Nanobody contacts with the helical surface of a phosphotransferase

The target is a bacterial phosphoenolpyruvate–glycerone phosphotransferase, possibly only one domain of it. The binder, a nanobody, covers a surface built from neighbouring helices. This surface is rich in acidic side chains but also offers small and oily ones, along with cysteines, a proline and a lysine. The binding effects and structures described here are all predictions; nothing was measured. Residues are numbered sequentially along each chain as shown.

Target sequence: MGFQLSSKDYAEYIKLAAAKIHENGDYVTALDSATGDGDHWSNINMGFEKLVEAIPELEAMNLFDEFKKIGMIMMSVIGGSSGVLYGSAYIGAAKVLKNRDIIENQDMCNILEAMLEAIMARGNAQPGFKTMIDSLHPAVECYKDCIAKGLSEKKTLSLVKSAAVDGAQSTAAMEAVRGRACYQSNKGIGHLDPGAVTMSYQIETLMDYIAARL

Starting nanobody: QVQLVESGGGLVQAGGSLRLSCAASRRTFRTYAVAWFRQAPGKEREFVAKIFRGGILITYGDSVKGRFTISRDNAEYLVYLQMDSLKPEDTAVYYCAARKGYTFDDSEGVYDYWGQGTQVTVSS

Modelled complex:
Amino acid sequence: MGFQLSSKDYAEYIKLAAAKIHENGDYVTALDSATGDGDHWSNINMGFEKLVEAIPELEAMNLFDEFKKIGMIMMSVIGGSSGVLYGSAYIGAAKVLKNRDIIENQDMCNILEAMLEAIMARGNAQPGFKTMIDSLHPAVECYKDCIAKGLSEKKTLSLVKSAAVDGAQSTAAMEAVRGRACYQSNKGIGHLDPGAVTMSYQIETLMDYIAARL
Amino acid sequence: QVQLVESGGGLVQAGGSLRLSCAASRRTFRTYAVAWFRQAPGKEREFVAKIFRGGILITYGDSVKGRFTISRDNAEYLVYLQMDSLKPEDTAVYYCAARKGYTFDDSEGVYDYWGQGTQVTVSS
């Protein structure tokens, strides 16, 4: 029997993701200041702090309602376009969890794919545009391939984590299509996209959380 | 349209080391996963190693794990294969190849671009 995550387990992951984002504030702000407004970390961190405050409520919900609530909190609290994108991601992913009491391996893949589809549609963005998509898209592509090839859950989680980090790292070579970086003469080449980095923190933390429970 | 050129092949004694380079003609190289394959006389091409575009996700063929290291320099459009602890059975023509995507299909048919190859000969 593979891994099984309850709504309580997902709420515990949220706490760990919030800690990862909090502890990397100086680094993410330095990335953002090179090509952006300098506020990406504070916006994302504020959203995750609010999610942590909501954990007693979130862990008591079923998975469908939990994801909807996470999406609503992120949409209302996180400033700028990130709030709408993360909100849309979680609301979109909630549909995967209708009538599900647990998240299993295929469900996790479907959740991440639904998040990606929602972000791409809402943001009118594609892989290669130097955004959060450039961490999430590699992770989804990798996850689908691992399942199709019948790899173990342990190997799948490890590869998906690595794909998310690889994707974020690859943004240094990309030209920005969005945000302030697209108005720089070099279009942000040589600099990591802070949105891709914070997305990779979330995916990395999620994969590590699941792997520790195998 | 992407042209790949391997270099660094040659003759080396068993136990020795050699570093291969794969140079690309276009900056779009930065968006590709790059693999090394090798072909010994009378044998089919064998997957050796792959590095994805970010330089973090890497896979190795079982016969070279722990002895070979793949790396990339996206600023210079280069991928390297450092080959250590070489054995006579590593003797082959080595090819670099490029494709897009985050999949683990190691068959040669999925790669879009290929170099012409560089000979590596390991003497005992």
């Amino acid at each position: 029997m593979g891994f099984q995550l309850s709504s309580k387990d997902y709420a515990e992951y949220i706490k760990l993701a919030a800690a990862k984002i909090h502890e990397n504030g100086d680094y993410v702000t330095a990335l953002d200041s090179a090509t952006g407004d300098g506020d990406h970390w504070s916006n994302i961190n504020m959203g995750f702090e609010k999610l942590v405050e909501a954990i007693p409520e979130l862990e008591a919900m079923n998975l469908f309602d939990e994801f909807k609530k996470i999406g609503m909190i992120m949409m209302s609290v996180i400033g700028g376009s990130s709030g709408v994108l993360y909100g849309s991601a979680y609301i979109g992913a909630a549909k995967v969890l209708k009538n599900r009491d647990i998240i299993e391996n295929q469900d996790m893949c479907n959740i991440l794919e639904a998040m990606l589809e929602a972000i791409m549609a809402r943001g009118n963005a594609q892989p290669g545009f130097k955004t959060m998509i450039d961490s999430l898209h590699p992770a989804v592509e990798c996850y689908k391939d691992c399942i199709a090839k019948g790899l173990s859950e342990k190997k799948t989680l490890s590869l998906v984590k690595s794909a998310a980090v690889d994707g974020a790292q690859s943004t240094a070579a990309m030209e920005a299509v969005r945000g302030r970086a697209c108005y720089q003469s070099n279009k942000g080449i040589g600099h990591l996209d802070p949105g891709a980095v914070t997305m990779s923190y979330q995916i990395e933390t999620l994969m590590d959380y699941i792997a520790a429970r195998l | 349209q992407v042209q790949l050129v391997e270099s660094g092949g040659g003759l080396v004694q068993a136990g020795g080391s050699l570093r291969l380079s794969c140079a690309a003609s276009r900056r779009t190289f930065r968006t590709y996963a790059v693999a090394w394959f090798r072909q010994a006389p009378g044998k089919e091409r064998e997957f050796v190693a792959k590095i994805f575009r970010g330089g973090i996700l890497i896979t190795y063929g079982d016969s070279v794990k722990g002895r070979f290291t793949i790396s990339r320099d996206n600023a210079e459009y280069l991928v390297y294969l450092q080959m250590d602890s070489l054995k006579p059975e590593d003797t082959a023509v080595y090819y670099c190849a490029a494709r897009k995507g985050y999949t683990f299909d190691d068959s040669e048919g999925v790669y879009d671009y290929w170099g012409q190859g560089t000979q590596v000969t390991v003497s005992s």

In the starting model, the second binding loop (CDR2) runs along the target's Asp166, with backbone hydrogen bonds from Gly54, Gly55, Ile56 and Leu57. In the third loop (CDR3), Tyr102 and Phe104 lie against the helices around Pro138, Glu141, Cys142 and Leu159. In the first loop (CDR1), Arg27 pairs with Glu175 and Arg30 rests on Ala173. This was the first working design, and each variant below was compared with the working design of its moment.

The first variant combined Arg27→Ala, Phe52→Trp, Arg53→Asp and Asp105→Thr. It is predicted to bind far worse, so the working design stayed as it was. Arg27 had formed a salt bridge with the target's Glu175, and Arg53 had hydrogen-bonded to Ser170; Phe52 and Asp105 had made only slight contact. The variant gave no reliable placement on the target. Alanine has no charge to offer Glu175, which may have contributed.

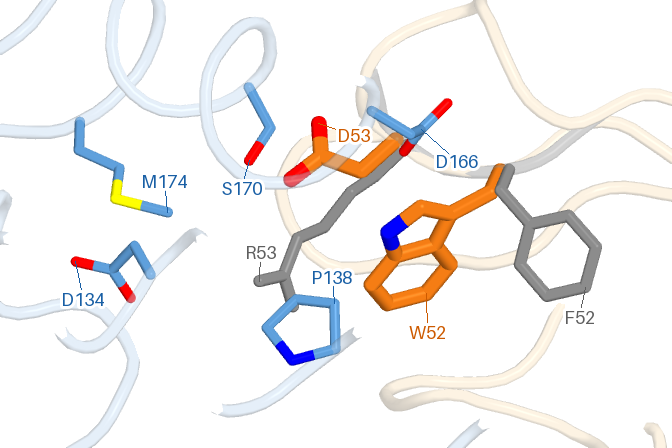
Arg53→Asp and Phe52→Trp near the target's Asp166 and Ser170, with the old side chain gray, the new one orange and the target's residues blue. Dashes in these pictures mark polar contacts in a single prediction; only those that persist from model to model count as bonds in the text.

Another variant carried Arg27→Gly, Phe52→Leu, Gly55→Arg and Leu57→Phe. It too is predicted to bind far worse, and was not carried forward. Besides the Arg27 salt bridge, the working design had a backbone hydrogen bond from Gly55 to Asp166 and had Leu57 nestled against Ala163 and Asp166. None of these contacts could be traced with confidence in the variant. A likely difficulty is the bulk that arginine brings to a position where glycine had no side chain.

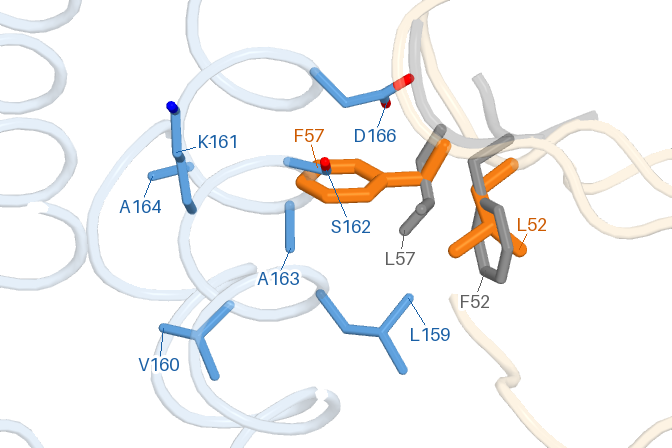
Leu57→Phe and Phe52→Leu near the target's Ala163 and Asp166.

Arg53→Asn and Tyr102→Asn were then tried together. The pair is predicted to bind far worse, leaving the working design unchanged. Tyr102 had reached across Pro138, Glu141, Ala163 and Asp166, with a side-chain hydrogen bond to Asp166, while Arg53 had contacted Ser170. No dependable arrangement replaced these. Asparagine is polar but small and not aromatic, so it probably cannot cover the surface that tyrosine did.

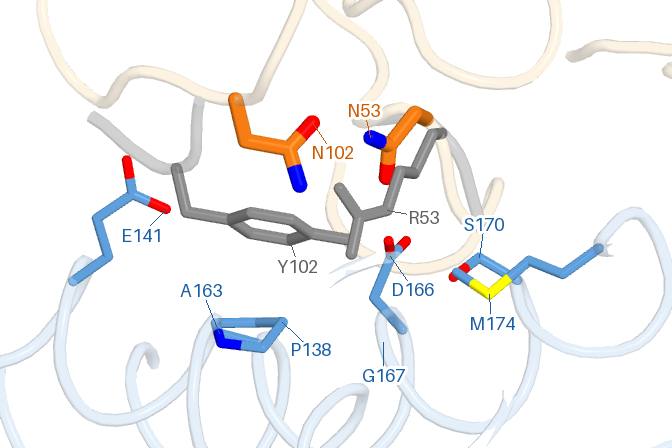
Tyr102→Asn and Arg53→Asn near the target's Pro138, Glu141, Asp166 and Ser170.

The following variant joined Ile56→Met to Gly101→Ala. It is predicted to bind far worse, and the working design was kept. Ile56 had sat against Asp166 and Gln169, with its backbone hydrogen-bonded to Asp166; Gly101 had only brushed Glu141. The variant's position on the target was uncertain. Both changes are modest, and the contacts do not explain so large a predicted loss.

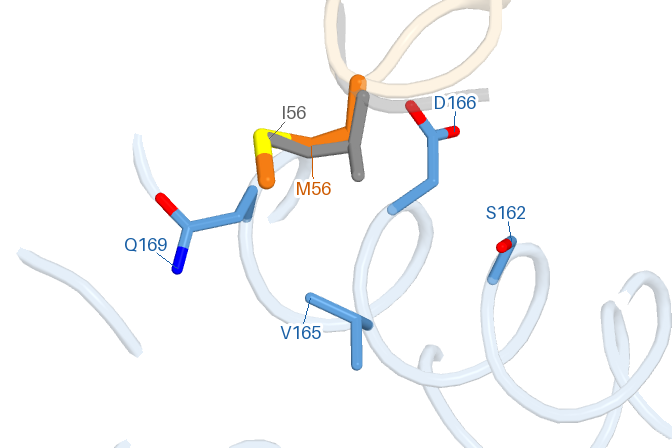
Ile56→Met near the target's Ser162, Val165, Asp166 and Gln169.

Gly54→Lys came together with Gly101→His. This variant is predicted to bind far worse and was set aside. Gly54 had offered Asp166 a backbone hydrogen bond, and Gly101 had grazed Glu141. A positive lysine might seem welcome beside an aspartate, yet no trustworthy pose emerged. The length of the new side chain, where there had been none, may have outweighed any benefit from its charge.

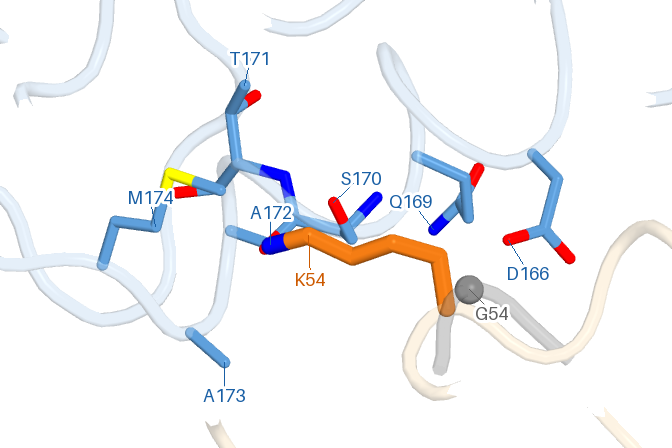
Gly54→Lys near the target's Asp166, Gln169 and Ser170.

In the next variant, Val34→Ile accompanied Gly54→Ala. It is predicted to bind better, and became the working design. Ala54 kept the backbone hydrogen bond to Asp166 and added contact with Asp166, Gln169 and Ser170. Elsewhere, Arg30 gained a hydrogen bond to the backbone of Ala173, the backbone of Arg53 gained one to Asp166, and Phe104 reached Lys149, while Ile56 lost its hold on Gln169. Residue 34 had no steady target contact before or after. Alanine's small methyl group plausibly adds contact without crowding, though the two changes were not separated.

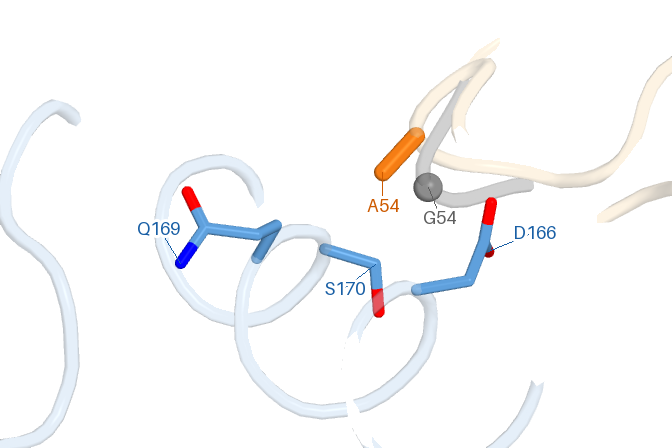
Gly54→Ala near the target's Asp166, Gln169 and Ser170.

Ile56→Val and Tyr102→Asp were made on this new working design. The result is predicted to bind far worse, so neither change was kept. Tyr102 had lain against Pro138, Ala163 and Asp166, with its side chain hydrogen-bonded to Asp166 and its backbone to Glu141 and Cys142. Ile56 had rested on Val165 and Asp166. The variant could not be placed convincingly. Aspartate at 102 would put a negative charge near the target's own acids, Glu141 and Asp166, where repulsion is likely.

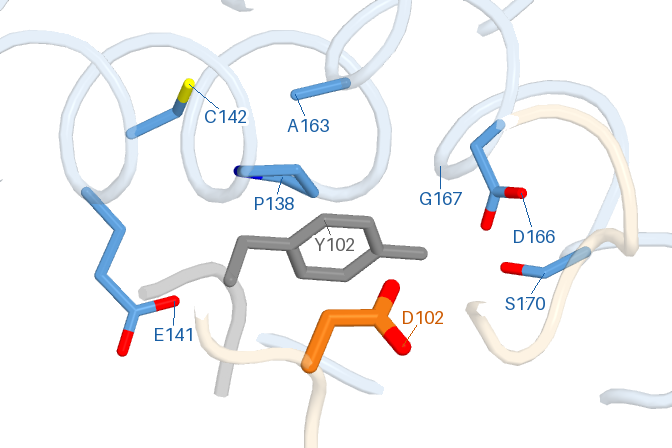
Tyr102→Asp near the target's Glu141, Cys142, Asp166 and Ser170.

A broader variant held Ala54→Phe, Tyr102→Leu, Phe104→Tyr and Asp105→Gly. It is predicted to bind far worse, and the working design stood. Here the nanobody was modelled in a different position: Phe54 left Asp166 for a region around Val96, Asn110 and Glu117, Leu102 kept only a faint contact with Glu141, and Tyr104 moved from the Cys142 and Leu159 area to Pro127 and His137. Asp105, previously in light contact with Asp145 and Lys149, became a glycine with no steady contact. The bulk of phenylalanine at 54 may be incompatible with the original arrangement.

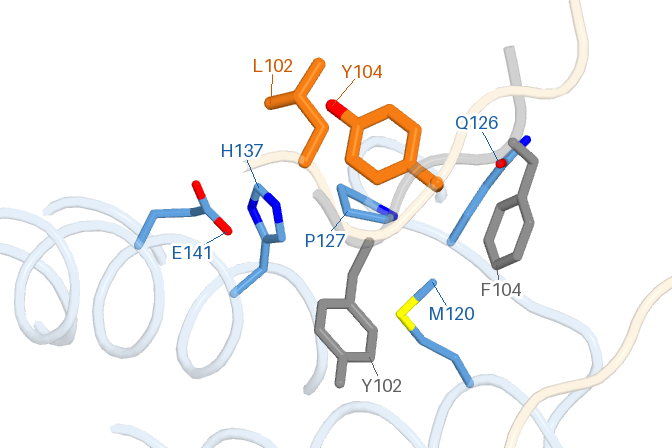
Tyr102→Leu and Phe104→Tyr near the target's Pro127, His137 and Glu141, with the old binder laid onto the new pose.

Arg53→Pro, Thr103→Asp, Asp105→Ser and Asp112→Ala formed another variant. It is predicted to bind about as well as the working design, which was retained. The backbone hydrogen bond from residue 53 to Asp166 disappeared, as did Thr103's contact with Asp145, Arg30's hydrogen bond to Ala173 and Tyr102's backbone bond to Glu141. Ala54 also lost Ser170. In return, Thr31 met Ala173, and Ile56 touched Ser162 and Gln169. Asp112 had no steady contact to lose. These gains and losses may roughly cancel.

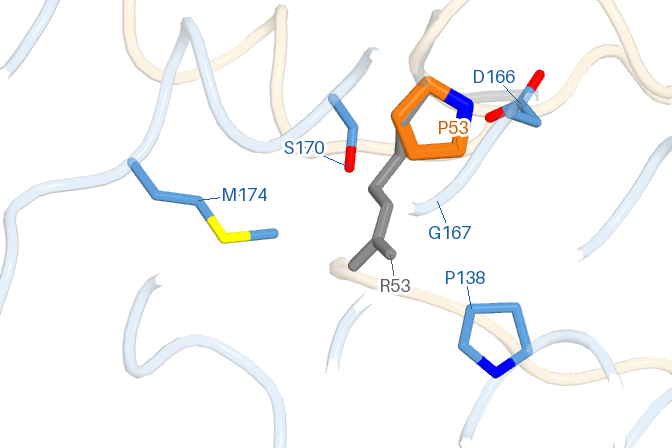
Arg53→Pro near the target's Asp166, Gly167 and Ser170.

The next set was Arg30→Asn, Gly55→Leu, Ile56→Val and Tyr102→Phe. It is predicted to bind far worse, and nothing was carried forward. Arg30 had contacted Ala173, the backbones of Gly55 and Ile56 had bonded to Asp166, and Tyr102 had joined the two loops' contacts around that same aspartate. The model lost a clear position for the variant. Phenylalanine keeps tyrosine's ring but lacks its hydroxyl, so it cannot make the side-chain hydrogen bond to Asp166; that may matter here, alongside the other changes.

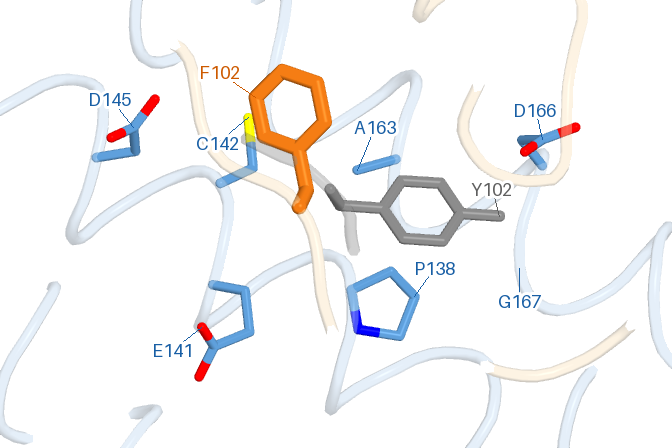
Tyr102→Phe near the target's Pro138, Glu141, Cys142 and Asp166.

Ile56→Leu, Tyr102→Asp, Phe104→Asp and Asp105→Ser were combined next. This variant is predicted to bind far worse, and the working design remained. Phe104 had filled a site formed by Cys142, Cys146, Lys149 and Leu159, with a backbone hydrogen bond to Asp145, while Tyr102 and Ile56 had both met Asp166. No firm placement survived. Two new aspartates facing a surface that already holds Glu141, Asp145 and Asp166 would be expected to meet repulsion.

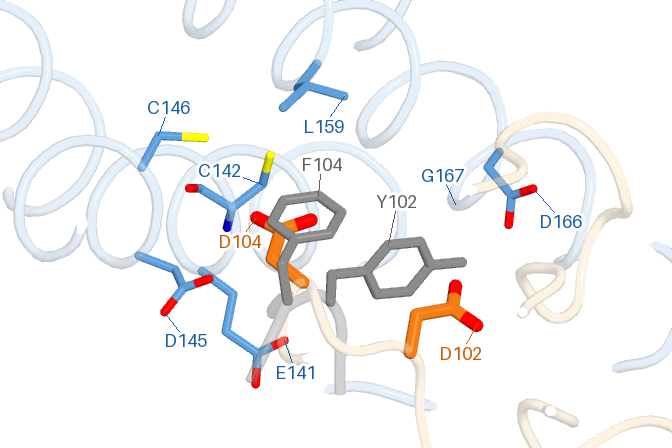
Tyr102→Asp and Phe104→Asp near the target's Glu141, Cys142, Asp145 and Asp166.

Leu57→Gln was paired with Tyr102→Ile. The variant is predicted to bind far worse and was dropped. Leu57 had settled against Ser162, Ala163 and Asp166, and Tyr102 had spanned Pro138, Ala163 and Asp166. Neither set of contacts could be recovered reliably. Isoleucine has no polar group with which to replace tyrosine's hydrogen bond to Asp166, a probable handicap.

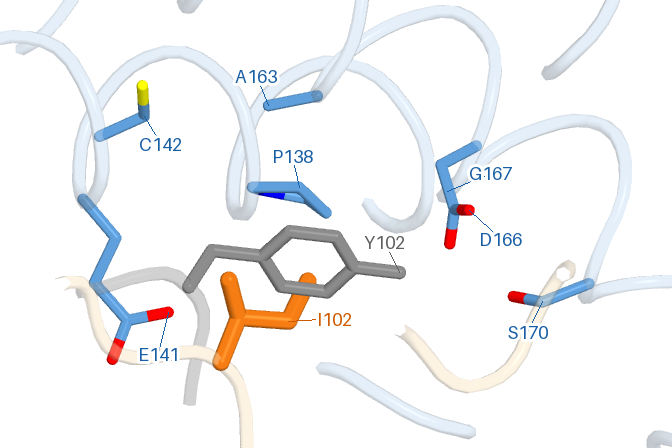
Tyr102→Ile near the target's Pro138, Glu141, Asp166 and Ser170.

Arg30→Lys, Leu57→Arg, Tyr102→Met and Phe104→Ile followed as one variant. It is predicted to bind far worse, so the working design was unchanged. The substitutions touched contacts with Ala173, with Ser162 and Ala163, with Pro138 and Asp166, and with Cys142 and Leu159. The new model settled on no credible pose. Losing the aromatic rings at both 102 and 104 is one plausible cause, but the changes cannot be told apart.

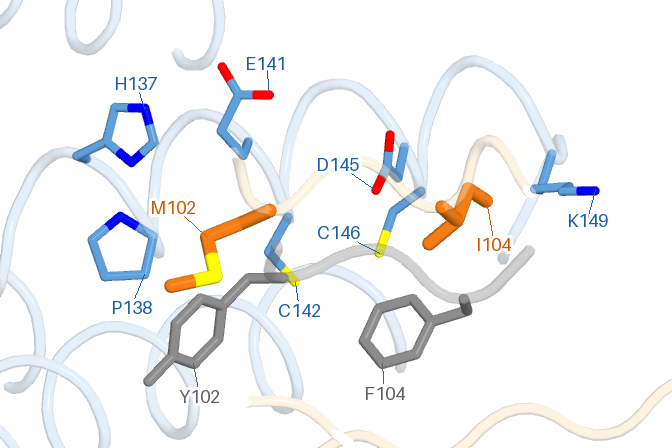
Tyr102→Met and Phe104→Ile near the target's Pro138, Glu141, Cys142 and Asp145.

Another variant brought in Arg30→Ile, Ile56→Tyr, Leu57→Trp and Gly101→Tyr. It is predicted to bind far worse and was not adopted. Ile56 had lain on Val165 and Asp166, Leu57 on Ser162, Ala163 and Asp166, and Arg30 on Ala173, with Gly101 close to Glu141. The variant's placement was too uncertain to read. Large rings at 56, 57 and 101 may simply demand more room than this closely fitted surface allows.

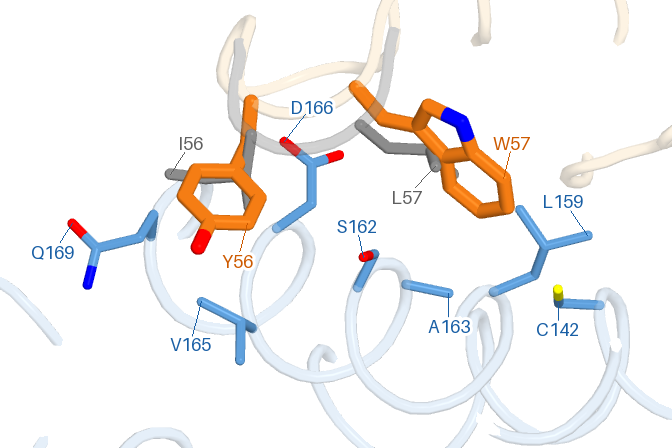
Leu57→Trp and Ile56→Tyr near the target's Ser162, Ala163, Val165 and Asp166.

Arg30→Gly, Thr31→Ser, Arg53→Leu and Arg99→Val were introduced together. This variant is predicted to bind better, and replaced the working design. Gly30 retained only a trace of contact with Ala173, but Leu53 kept its backbone hydrogen bond to Asp166 and now lay against Ser170. Tyr102 shifted: its side chain gained hydrogen bonds to the backbone of Asp166 and Gly167, while its backbone bonds to Glu141 and Cys142 and its contact with Ala163 were lost. Ile56 regained Gln169. Residues 31 and 99 had no steady contact before or after. The new bonds of Tyr102 may help offset what was lost, but the changes cannot be ranked.

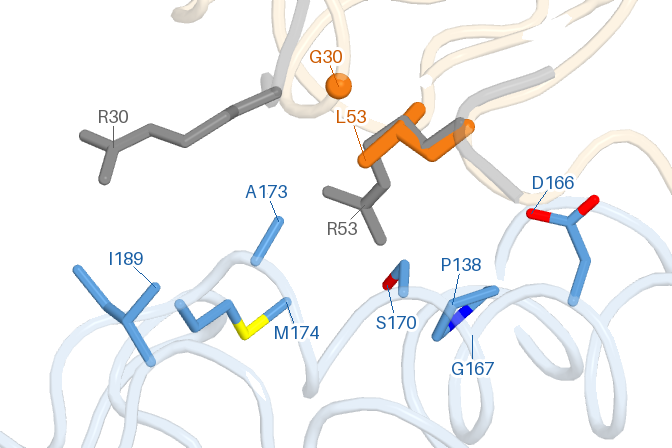
Arg53→Leu and Arg30→Gly near the target's Asp166, Ser170 and Ala173.

The last variant paired Tyr102→Ile with Phe104→Trp. It is predicted to bind far worse, and the working design was kept. Tyr102 had been hydrogen-bonded through its side chain to Asp166, Gly167 and Ser170, and Phe104 had rested on Glu141, Cys142 and Asp145. No secure pose was found. Isoleucine cannot make those side-chain hydrogen bonds, which probably counts against it.

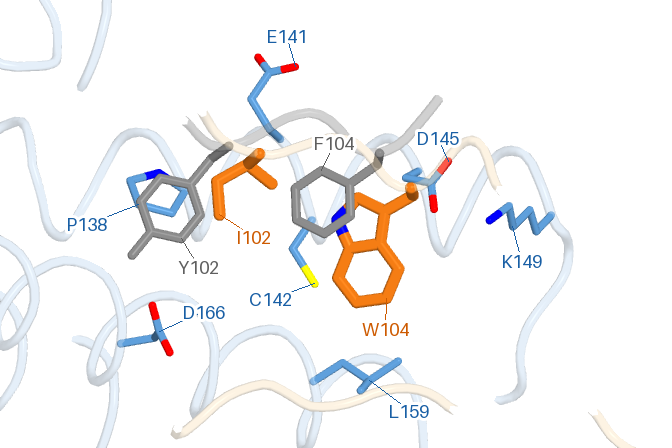
Phe104→Trp and Tyr102→Ile near the target's Pro138, Glu141, Cys142 and Asp166.

The best design overall was therefore the one that joined Val34→Ile and Gly54→Ala with Arg30→Gly, Thr31→Ser, Arg53→Leu and Arg99→Val. It is predicted to bind far better than the starting nanobody.

Final nanobody: QVQLVESGGGLVQAGGSLRLSCAASRRTFGSYAIAWFRQAPGKEREFVAKIFLAGILITYGDSVKGRFTISRDNAEYLVYLQMDSLKPEDTAVYYCAAVKGYTFDDSEGVYDYWGQGTQVTVSS

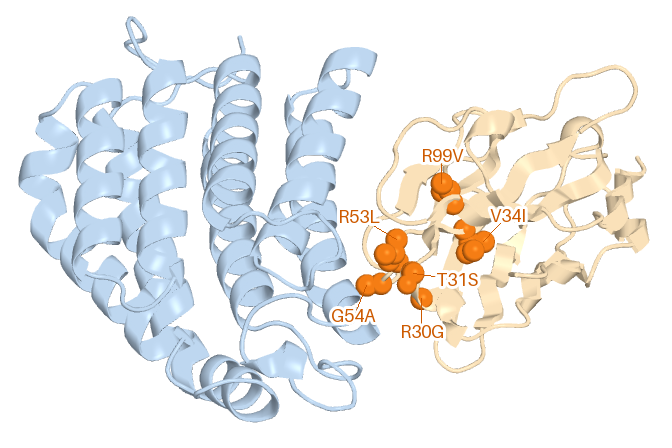
The whole final complex, with the target pale blue, the binder pale orange and the side chains that differ from the start shown as orange spheres.

The predictions favor a binder whose second loop runs closely along the target's Asp166 and whose third loop supplies aromatic side chains. No change was tested alone, so these lessons stay tentative. Position 102 favors tyrosine, which combines a ring with a hydrogen-bonding group; every variant that replaced it fared far worse. Position 104 favors phenylalanine against Cys142 and its neighbours, and even tyrosine or tryptophan appeared only in poor variants. Position 54 seems to want a small side chain: alanine appeared in a better variant, lysine and phenylalanine in far worse ones. Glycine at 55, isoleucine at 56 and leucine at 57 are best kept, since all their replacements came in variants predicted to be far worse. Position 53 looks more adaptable, with leucine favored, proline tolerated, and aspartate and asparagine found only in losing combinations. At position 30, glycine was accepted although it gave up most of the contact with Ala173. What to avoid, on this evidence, is bulk at 54 and 55, and acidic side chains at 102 and 104, where the target is already negative.